Editing a minibinder against a Nocardia DUF1801 protein

The target was a DUF1801 domain-containing protein from Nocardia cyriacigeorgica, possibly a single domain of it. The site was a patch of strands and adjoining loops, offering aromatic rings, polar side chains and exposed backbone to an 87-residue helical minibinder.

Target sequence: MTAKPTTVDTYIAGFPDDVRPVLNGLRATIRATLPDAEETIRYDIPTYRLHDHNVVHFAGWKHHISLYPVPEGDAELTRALARYQTGKGTLKFPLGEPIPEELIIRIVTLLAER

Starting binder: SSIADKIHWALFEILLIAKANPNMSKKAAEKLIKKGFKKLDKLSIKEQIKVVENLILDVDAMKEGQDNLKAIEKALKKKLKELKKKQ

Predicted complex (target, then binder):
């Protein structure tokens, strides 16, 4: 285990050099979208909180990054999420493709409105 | 349904705990999700089935060969069979 990460900095530092920029880019997008959210670690993964509840989590894996949970939205959002959604609560974004920044902003905005 | 959504997310967090802790034993993971099943008692049988079906999809998406998540998936599938007999 672990030196379990206690900050997002230490979490990301544990990843290979070619993955860290992707995670830092995702982190930057979330922070820009939610400037008032507390950035912390819950469940050993990066977590963003507003007030007293978790808004969004992300995690790095060998071949993808994941974002949790999946927001509810209209049919247009559902279609936009379809290729990334696995199960009800997980969005997976392959590391071999650009991360869709505009979609991430929409996801995070909707989750913050819950 | 908002109660069902809250219960789904509470149990989903158990999946995140298990994912983050690959050294958690199969028995410990099974115990953790079974303790979570008590939260389902607030829901109708139809709603419990839907929550458990959704969690099975979530764990399948997440497990990537991890034994503790496979154990949780097995427990969820057993729970689903039990619930369908009550329907």
């Amino acid at each position: 285990m672990t030196a379990k990460p206690t900050t997002v900095d230490t979490y990301i530092a544990g990843f290979p050099d070619d993955v860290r920029p992707v995670l830092n880019g995702l982190r930057a997008t979330i922070r820009a979208t939610l400037p008032d959210a507390e950035e912390t670690i819950r469940y050993d993964i990066p977590t963003y909180r507003l007030h007293d509840h978790n808004v969004v989590h992300f995690a790095g894996w060998k071949h993808h990054i994941s974002l949790y949970p999946v927001p509810e939205g209209d049919a247009e959002l559902t279609r936009a999420l379809a290729r990334y959604q696995t199960g009800k609560g997980t969005l997976k974004f392959p590391l071999g493709e650009p991360i869709p920044e505009e979609l991430i902003i929409r996801i995070v905005t909707l989750l913050a409105e819950r | 349904s908002s109660i069902a959504d809250k219960i789904h997310w509470a149990l989903f967090e158990i999946l995140l705990i298990a994912k983050a802790n690959p050294n958690m034993s199969k028995k410990a993971a099974e115990k953790l999700i079974k303790k979570g099943f008590k939260k389902l008692d607030k829901l109708s049988i139809k709603e419990q089935i839907k929550v458990v079906e959704n969690l099975i999809l979530d764990v399948d998406a997440m497990k990537e060969g991890q034994d503790n998540l496979k154990a949780i998936e097995k427990a969820l599938k057993k729970k689903l069979k039990e619930l369908k007999k009550k329907q």

All structures and binding effects described here were computed, not measured. At the start, the binder's first helix lay against target Tyr43, Tyr68 and Pro69, while its third helix met the target stretch around Lys88 and Gly89. Each variant was made from, and compared with, the parent sequence, meaning the best design up to that point.

Checked in silico, L16W with K19W looked like a downgrade. In the binder's first helix, Leu16 had rested on target Tyr43 and Tyr68, and Lys19 on target Trp61. The variant could not be placed reliably on the target. Tryptophan is much bulkier than either residue, so crowding was a plausible cause, though neither edit was tested alone.

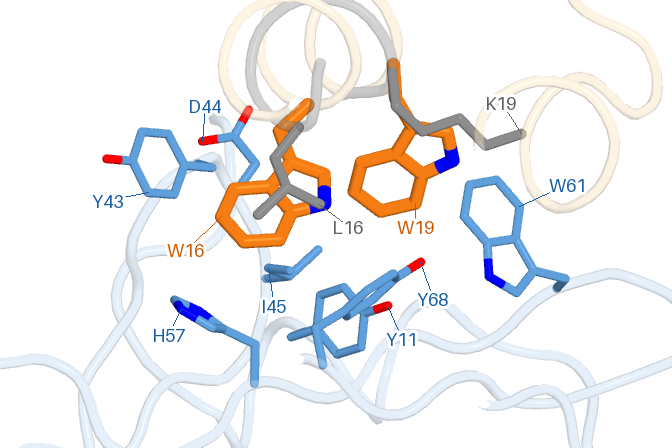
L16W and K19W near target Tyr43, Trp61 and Tyr68, with old side chains gray, new ones orange and target residues blue. Here and below, any dashes link polar atoms that lie close in one sampled model; some don't hold up in repeat predictions, and the text doesn't count them.

The N54Y and D58L variant was predicted to bind worse than the parent sequence. Both third-helix residues had leaned on target Lys88, and binder Asp58 had hydrogen-bonded to the backbone of Lys88 and Gly89. No dependable complex emerged. Leucine cannot make those side-chain bonds and may have left the target's backbone without a partner.

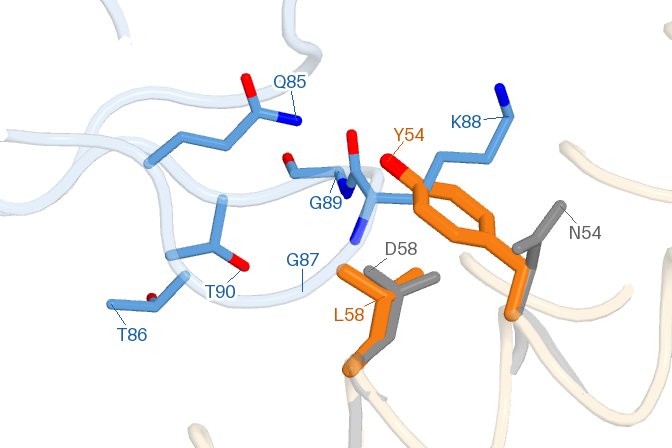
N54Y and D58L beside target Gly87, Lys88 and Gly89, with the variant overlaid on the earlier design's pose.

The computed reading of L16F with E64G was a probable loss in affinity. The edits enlarged binder Leu16, beside target Tyr43 and Tyr68, and removed the salt bridge from binder loop residue Glu64 to target Lys92. The binding arrangement became uncertain, and either change could have been responsible.

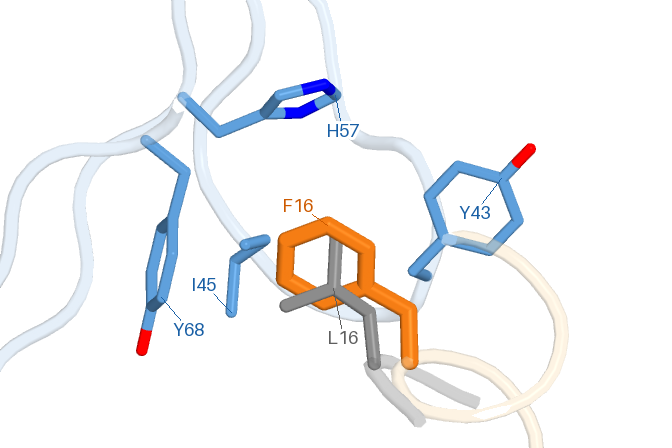
L16F among target Tyr43, Ile45, His57 and Tyr68.

Together, E13H, K19L and D58P made the binder stick less tightly in the model. Binder Glu13 had hydrogen-bonded to target Tyr43, Lys19 had touched target Trp61, and Asp58 had held the target's backbone. No trustworthy placement was found. Proline was a natural suspect, since it both removed the carboxylate and tends to disrupt a helix.

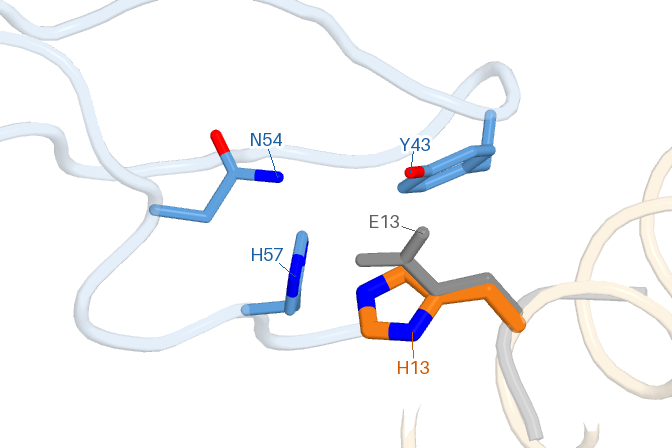
E13H near target Tyr43, Asn54 and His57, with the variant overlaid on the earlier design's pose.

In silico, W9Y with N54D looked like an upgrade. Trp9, in the binder's first helix, had lain against target Pro69 and Gly89. Tyr9 kept Pro69, reached target Asn54 and hydrogen-bonded to target His57, suggesting that a smaller ring with a hydroxyl suited this partly polar spot. Binder Asp54 stayed against target Lys88, where its negative charge may have helped. Both edits entered the parent sequence.

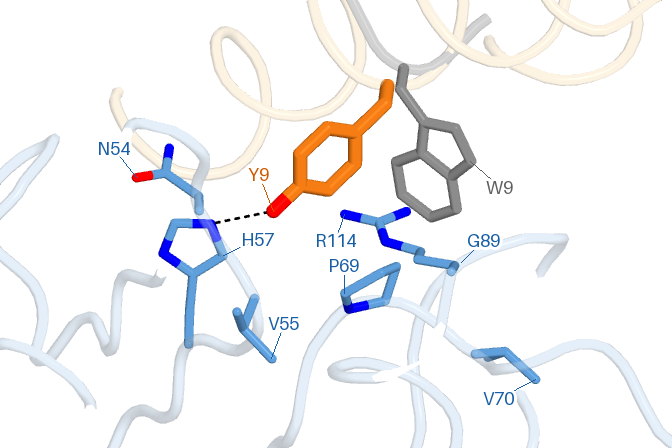
W9Y among target Asn54, His57, Pro69 and Gly89.

The variant with A20L, D58Q and M62S was predicted to be a far worse binder than the parent sequence. Binder Ala20 had sat against target Asp44, Asp58 had bonded to the target's backbone, and Met62 had only grazed target Thr90. The model found no convincing complex. Leucine might have been too large at position 20, or glutamine too long and uncharged to stand in for Asp58.

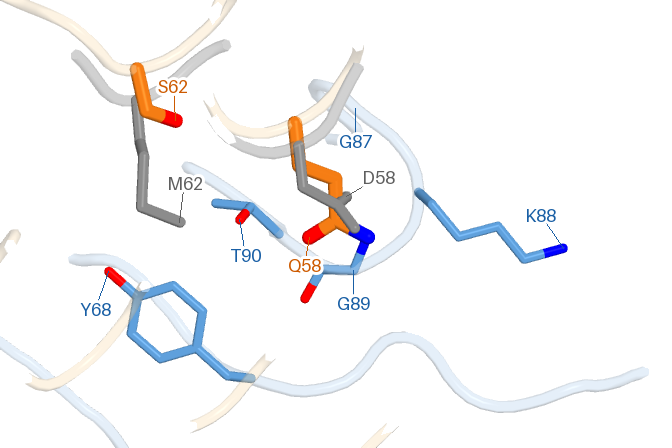
D58Q and M62S near target Lys88, Gly89 and Thr90, with the variant overlaid on the earlier design's pose.

For H8F with A20G, the calculation pointed to a gain in affinity. In the binder's first helix, His8 had touched target Lys88, whereas Phe8 also covered Gly89, whose lack of a side chain lets a ring lie close. Gly20 gave up alanine's contact with target Asp44 and merely brushed Lys4, Tyr43 and Asp44. Binder Tyr9 lost its bond to target His57, but Asp58 gained bonds to the side chain and backbone of target Thr90. The binder may have settled differently, and both edits were carried forward.

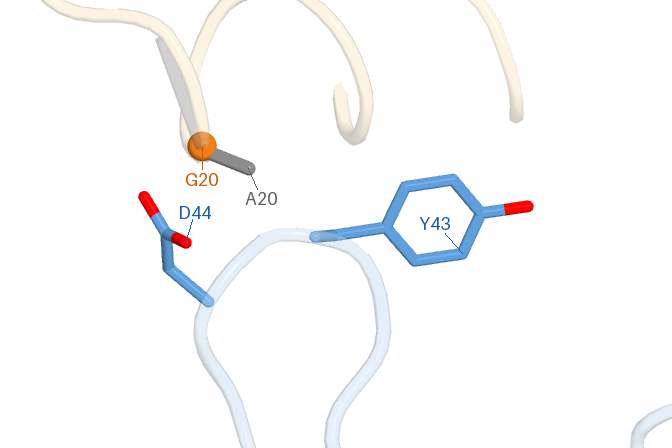
A20G beside target Tyr43 and Asp44, with the old binder overlaid on the new pose.

The edits D54N, A61D and K78E tightened the modelled binding. In the third helix, binder Ala61 had offered a backbone hydrogen bond to target Lys92. Asp61 instead bonded to target His64, Ser66 and Tyr68, a cluster of donors well suited to a carboxylate. The restored binder Asn54 bonded to the backbone of target Lys88, while position 78, in the fourth helix, had no lasting target contact before or after. Elsewhere, the backbone of binder Gly20 bonded to target Lys4, and Leu16 left target Tyr68. All three edits were kept, with the new polar bonds the likeliest source of the gain.

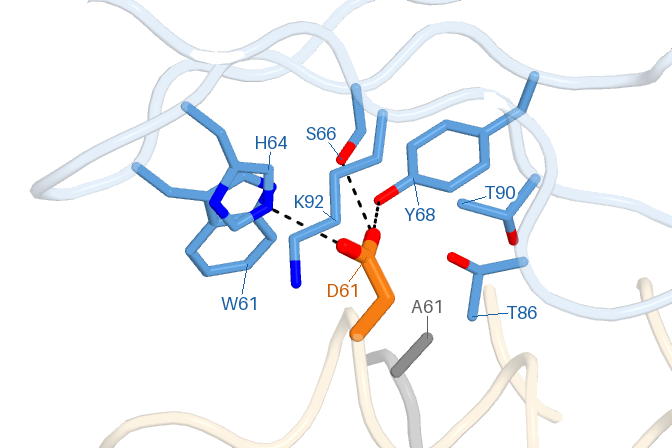
A61D facing target His64, Ser66, Tyr68 and Lys92.

Evaluated in silico, F12V with P22R looked like a severe downgrade. Phe12, in the binder's first helix, had lain on target Tyr68 and Gly89, but the shorter valine held no steady contact. Binder Asn54 and Asp58 also lost their bonds to the backbone of target Lys88. Loop residue Arg22 only skimmed target Asp44, as proline had, so the missing ring was the more likely explanation.

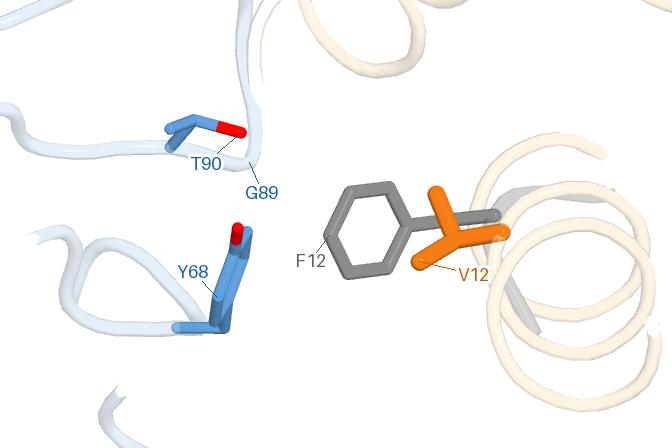
F12V near target Tyr68, Gly89 and Thr90.

The F8I, I17L and M62K variant looked far worse than the parent sequence in the prediction. Binder Phe8 had covered target Lys88 and Gly89, Ile17 had touched target Tyr43, and Met62 had by now settled on target Tyr68. The variant had no reliable position on the target. Losing a flat ring and putting a charge in place of a nonpolar contact could each have been costly.

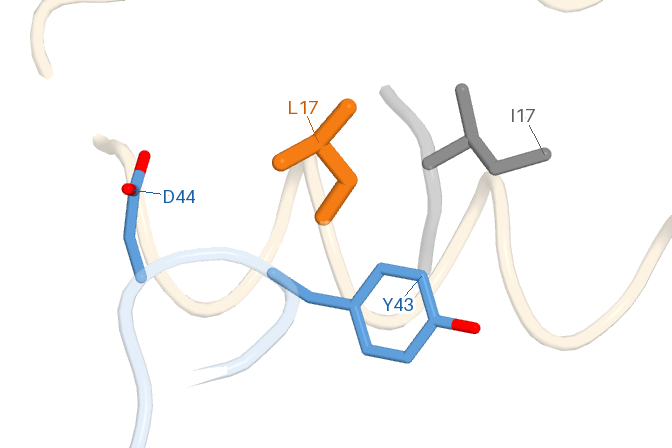
I17L beside target Tyr43 and Asp44.

The forecast for F8H with F12M was a large loss in affinity. Binder His8 kept target Lys88 and traded packing on Gly89 for a bond to its backbone, while Met12 kept only target Tyr68. Binder Asp61 gained a salt bridge to target Lys92, but Lys19 left target Trp61, and the bonds from binder Gly20 and Asn54 disappeared. The phenyl rings apparently seated the helix better than their replacements.

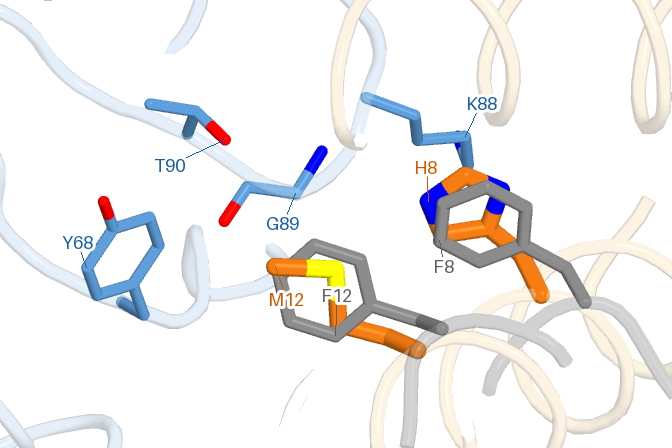
F8H and F12M near target Tyr68, Lys88 and Gly89.

With A4I and E13Y, the binder was expected to stick more tightly. Both lay in the first helix, where position 4 made no persistent target contact in either form. Binder Glu13 had hydrogen-bonded to target Tyr43, whereas Tyr13 lay against Tyr43 and His57 and bonded to His57. Binder Tyr9 also gained contact with target Gly89. Tyrosine probably helped by combining ring packing with a polar tip, although it was not tested alone. Both edits joined the parent sequence.

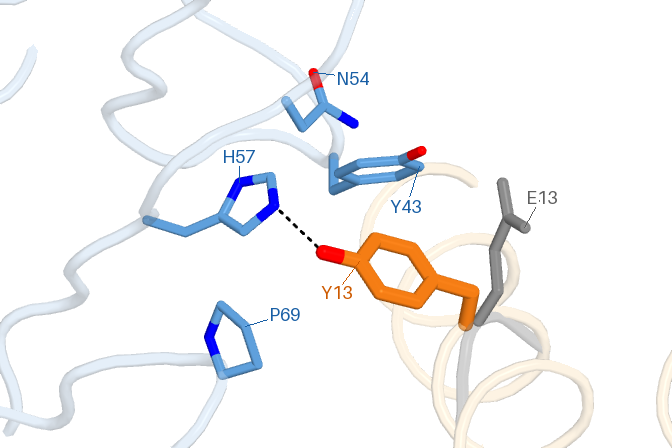
E13Y near target Tyr43, Asn54, His57 and Pro69.

In the computed comparison, Y9M with D61F was a major downgrade. Binder Tyr9 had by this stage been bonding to the backbone of target Val70 and Lys88 while touching Pro69 and Gly89. Met9 retained only Pro69. Binder Phe61 touched target Trp61, Ser66, Thr90 and Lys92, but could not replace aspartate's bonds to His64, Ser66 and Tyr68. Binder Asn54 lost its bond too. Nonpolar contact seemed a poor exchange for these polar links.

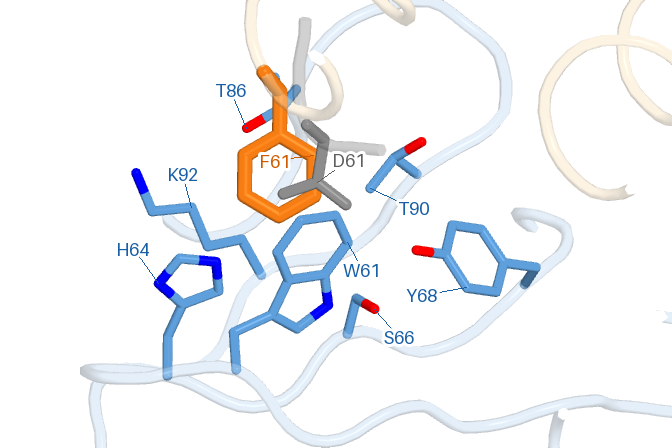
D61F among target Trp61, His64, Ser66, Tyr68 and Lys92.

The F12M and L16F variant was modelled as a much poorer binder than the parent sequence. Locally little seemed amiss, since binder Met12 kept target Tyr68 and Gly89, and Phe16 added Tyr68 to leucine's contact with Tyr43. However, binder Tyr9 lost its bonds to the target's backbone, and Tyr13 no longer packed against target His57. The altered shapes may have shifted the first helix, at a cost that a new salt bridge from binder Asp61 to target Lys92 did not offset.

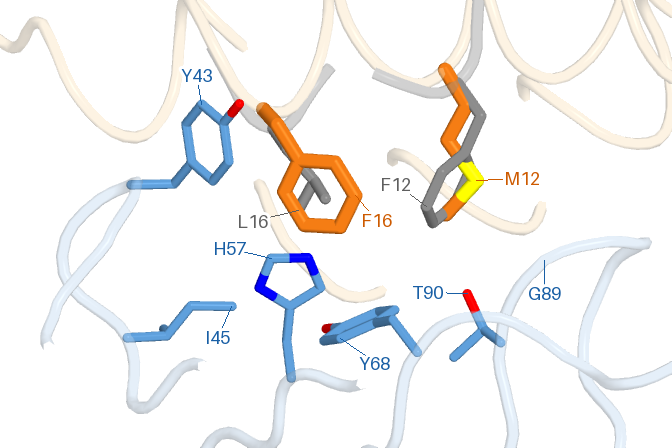
F12M and L16F near target Tyr43, Tyr68 and Gly89.

For S1M, G20E and Q66N, the prediction was a steep fall in affinity. The backbone of binder Ser1 had bonded to target Glu72, whereas Met1 only grazed target Arg114. Binder Glu20 kept the bond to target Lys4 and added one to the backbone of Tyr43, but brought its negative charge close to target Asp44. Binder loop position 66 stayed clear of lasting contact, and Tyr9 lost its bond to target Val70. Charge repulsion and the loss of existing bonds may have outweighed the additions.

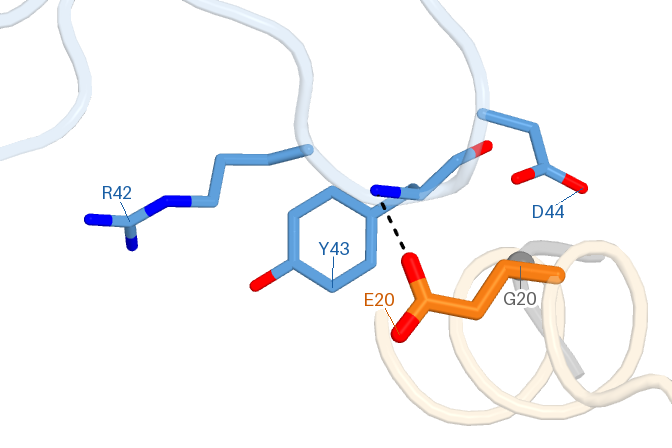
G20E beside target Arg42, Tyr43 and Asp44.

Combining F8Y and L16P made the binder hold far less tightly in the model. Binder Tyr8 preserved phenylalanine's contacts and added a bond to the backbone of target Gly89, while Pro16 touched target Ile45 in place of Tyr43. Binder Tyr9 and Asn54 lost their bonds to target Lys88, and Gly20 its bond to target Lys4. Proline may have distorted the first helix, so the effect of Tyr8 itself remained unknown.

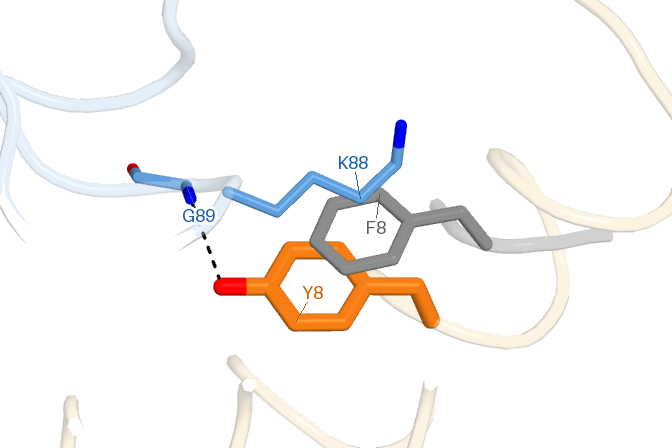
F8Y beside target Lys88 and Gly89.

Checked in silico, I17Y with P22N looked like a wash. Binder Ile17 had rested on target Tyr43, which Tyr17 scarcely reached, and loop position 22 exchanged a glancing contact with target Asp44 for one with Lys4. These positions seemed to tolerate the changes, and the parent sequence was retained.

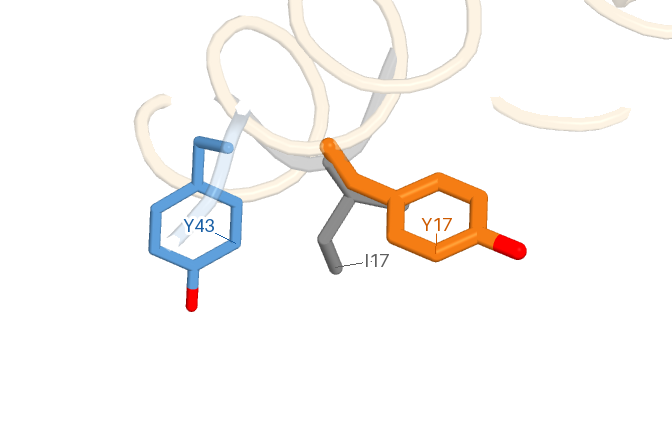
I17Y beside target Tyr43.

The best design overall was thus the one produced by A4I and E13Y. It carried A4I, H8F, W9Y, E13Y, A20G, A61D and K78E, and was predicted to bind far better than the start, with a confidently modelled interface.

Final binder: SSIIDKIFYALFYILLIAKGNPNMSKKAAEKLIKKGFKKLDKLSIKEQIKVVENLILDVDDMKEGQDNLKAIEKALKEKLKELKKKQ

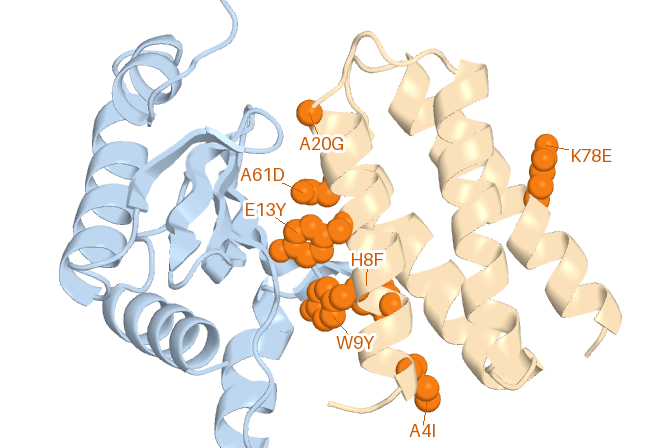
The whole final complex, with the target pale blue, the binder pale orange and side chains that differ from the start as orange spheres.

The predictions favored an aromatic face on the binder's first helix. Phe8 and Phe12 covered target Lys88, Gly89 and Tyr68, while Tyr9 and Tyr13 combined packing with hydrogen bonds, to the target's backbone and His57 respectively. Further along, they favored leucine at 16 against target Tyr43, lysine at 19 against target Trp61, and glycine at 20. On the third helix they favored short polar side chains, with Asn54 and Asp58 engaging the target backbone from Lys88 to Thr90, and Asp61 meeting target His64, Ser66 and Tyr68.

Because the edits came in groups, the warnings rest on inference. The predictions weighed against losing the ring at binder position 12, enlarging position 16, placing bulk or negative charge at 20 beside target Asp44, replacing the aspartates at 58 and 61, and putting proline into either contact helix.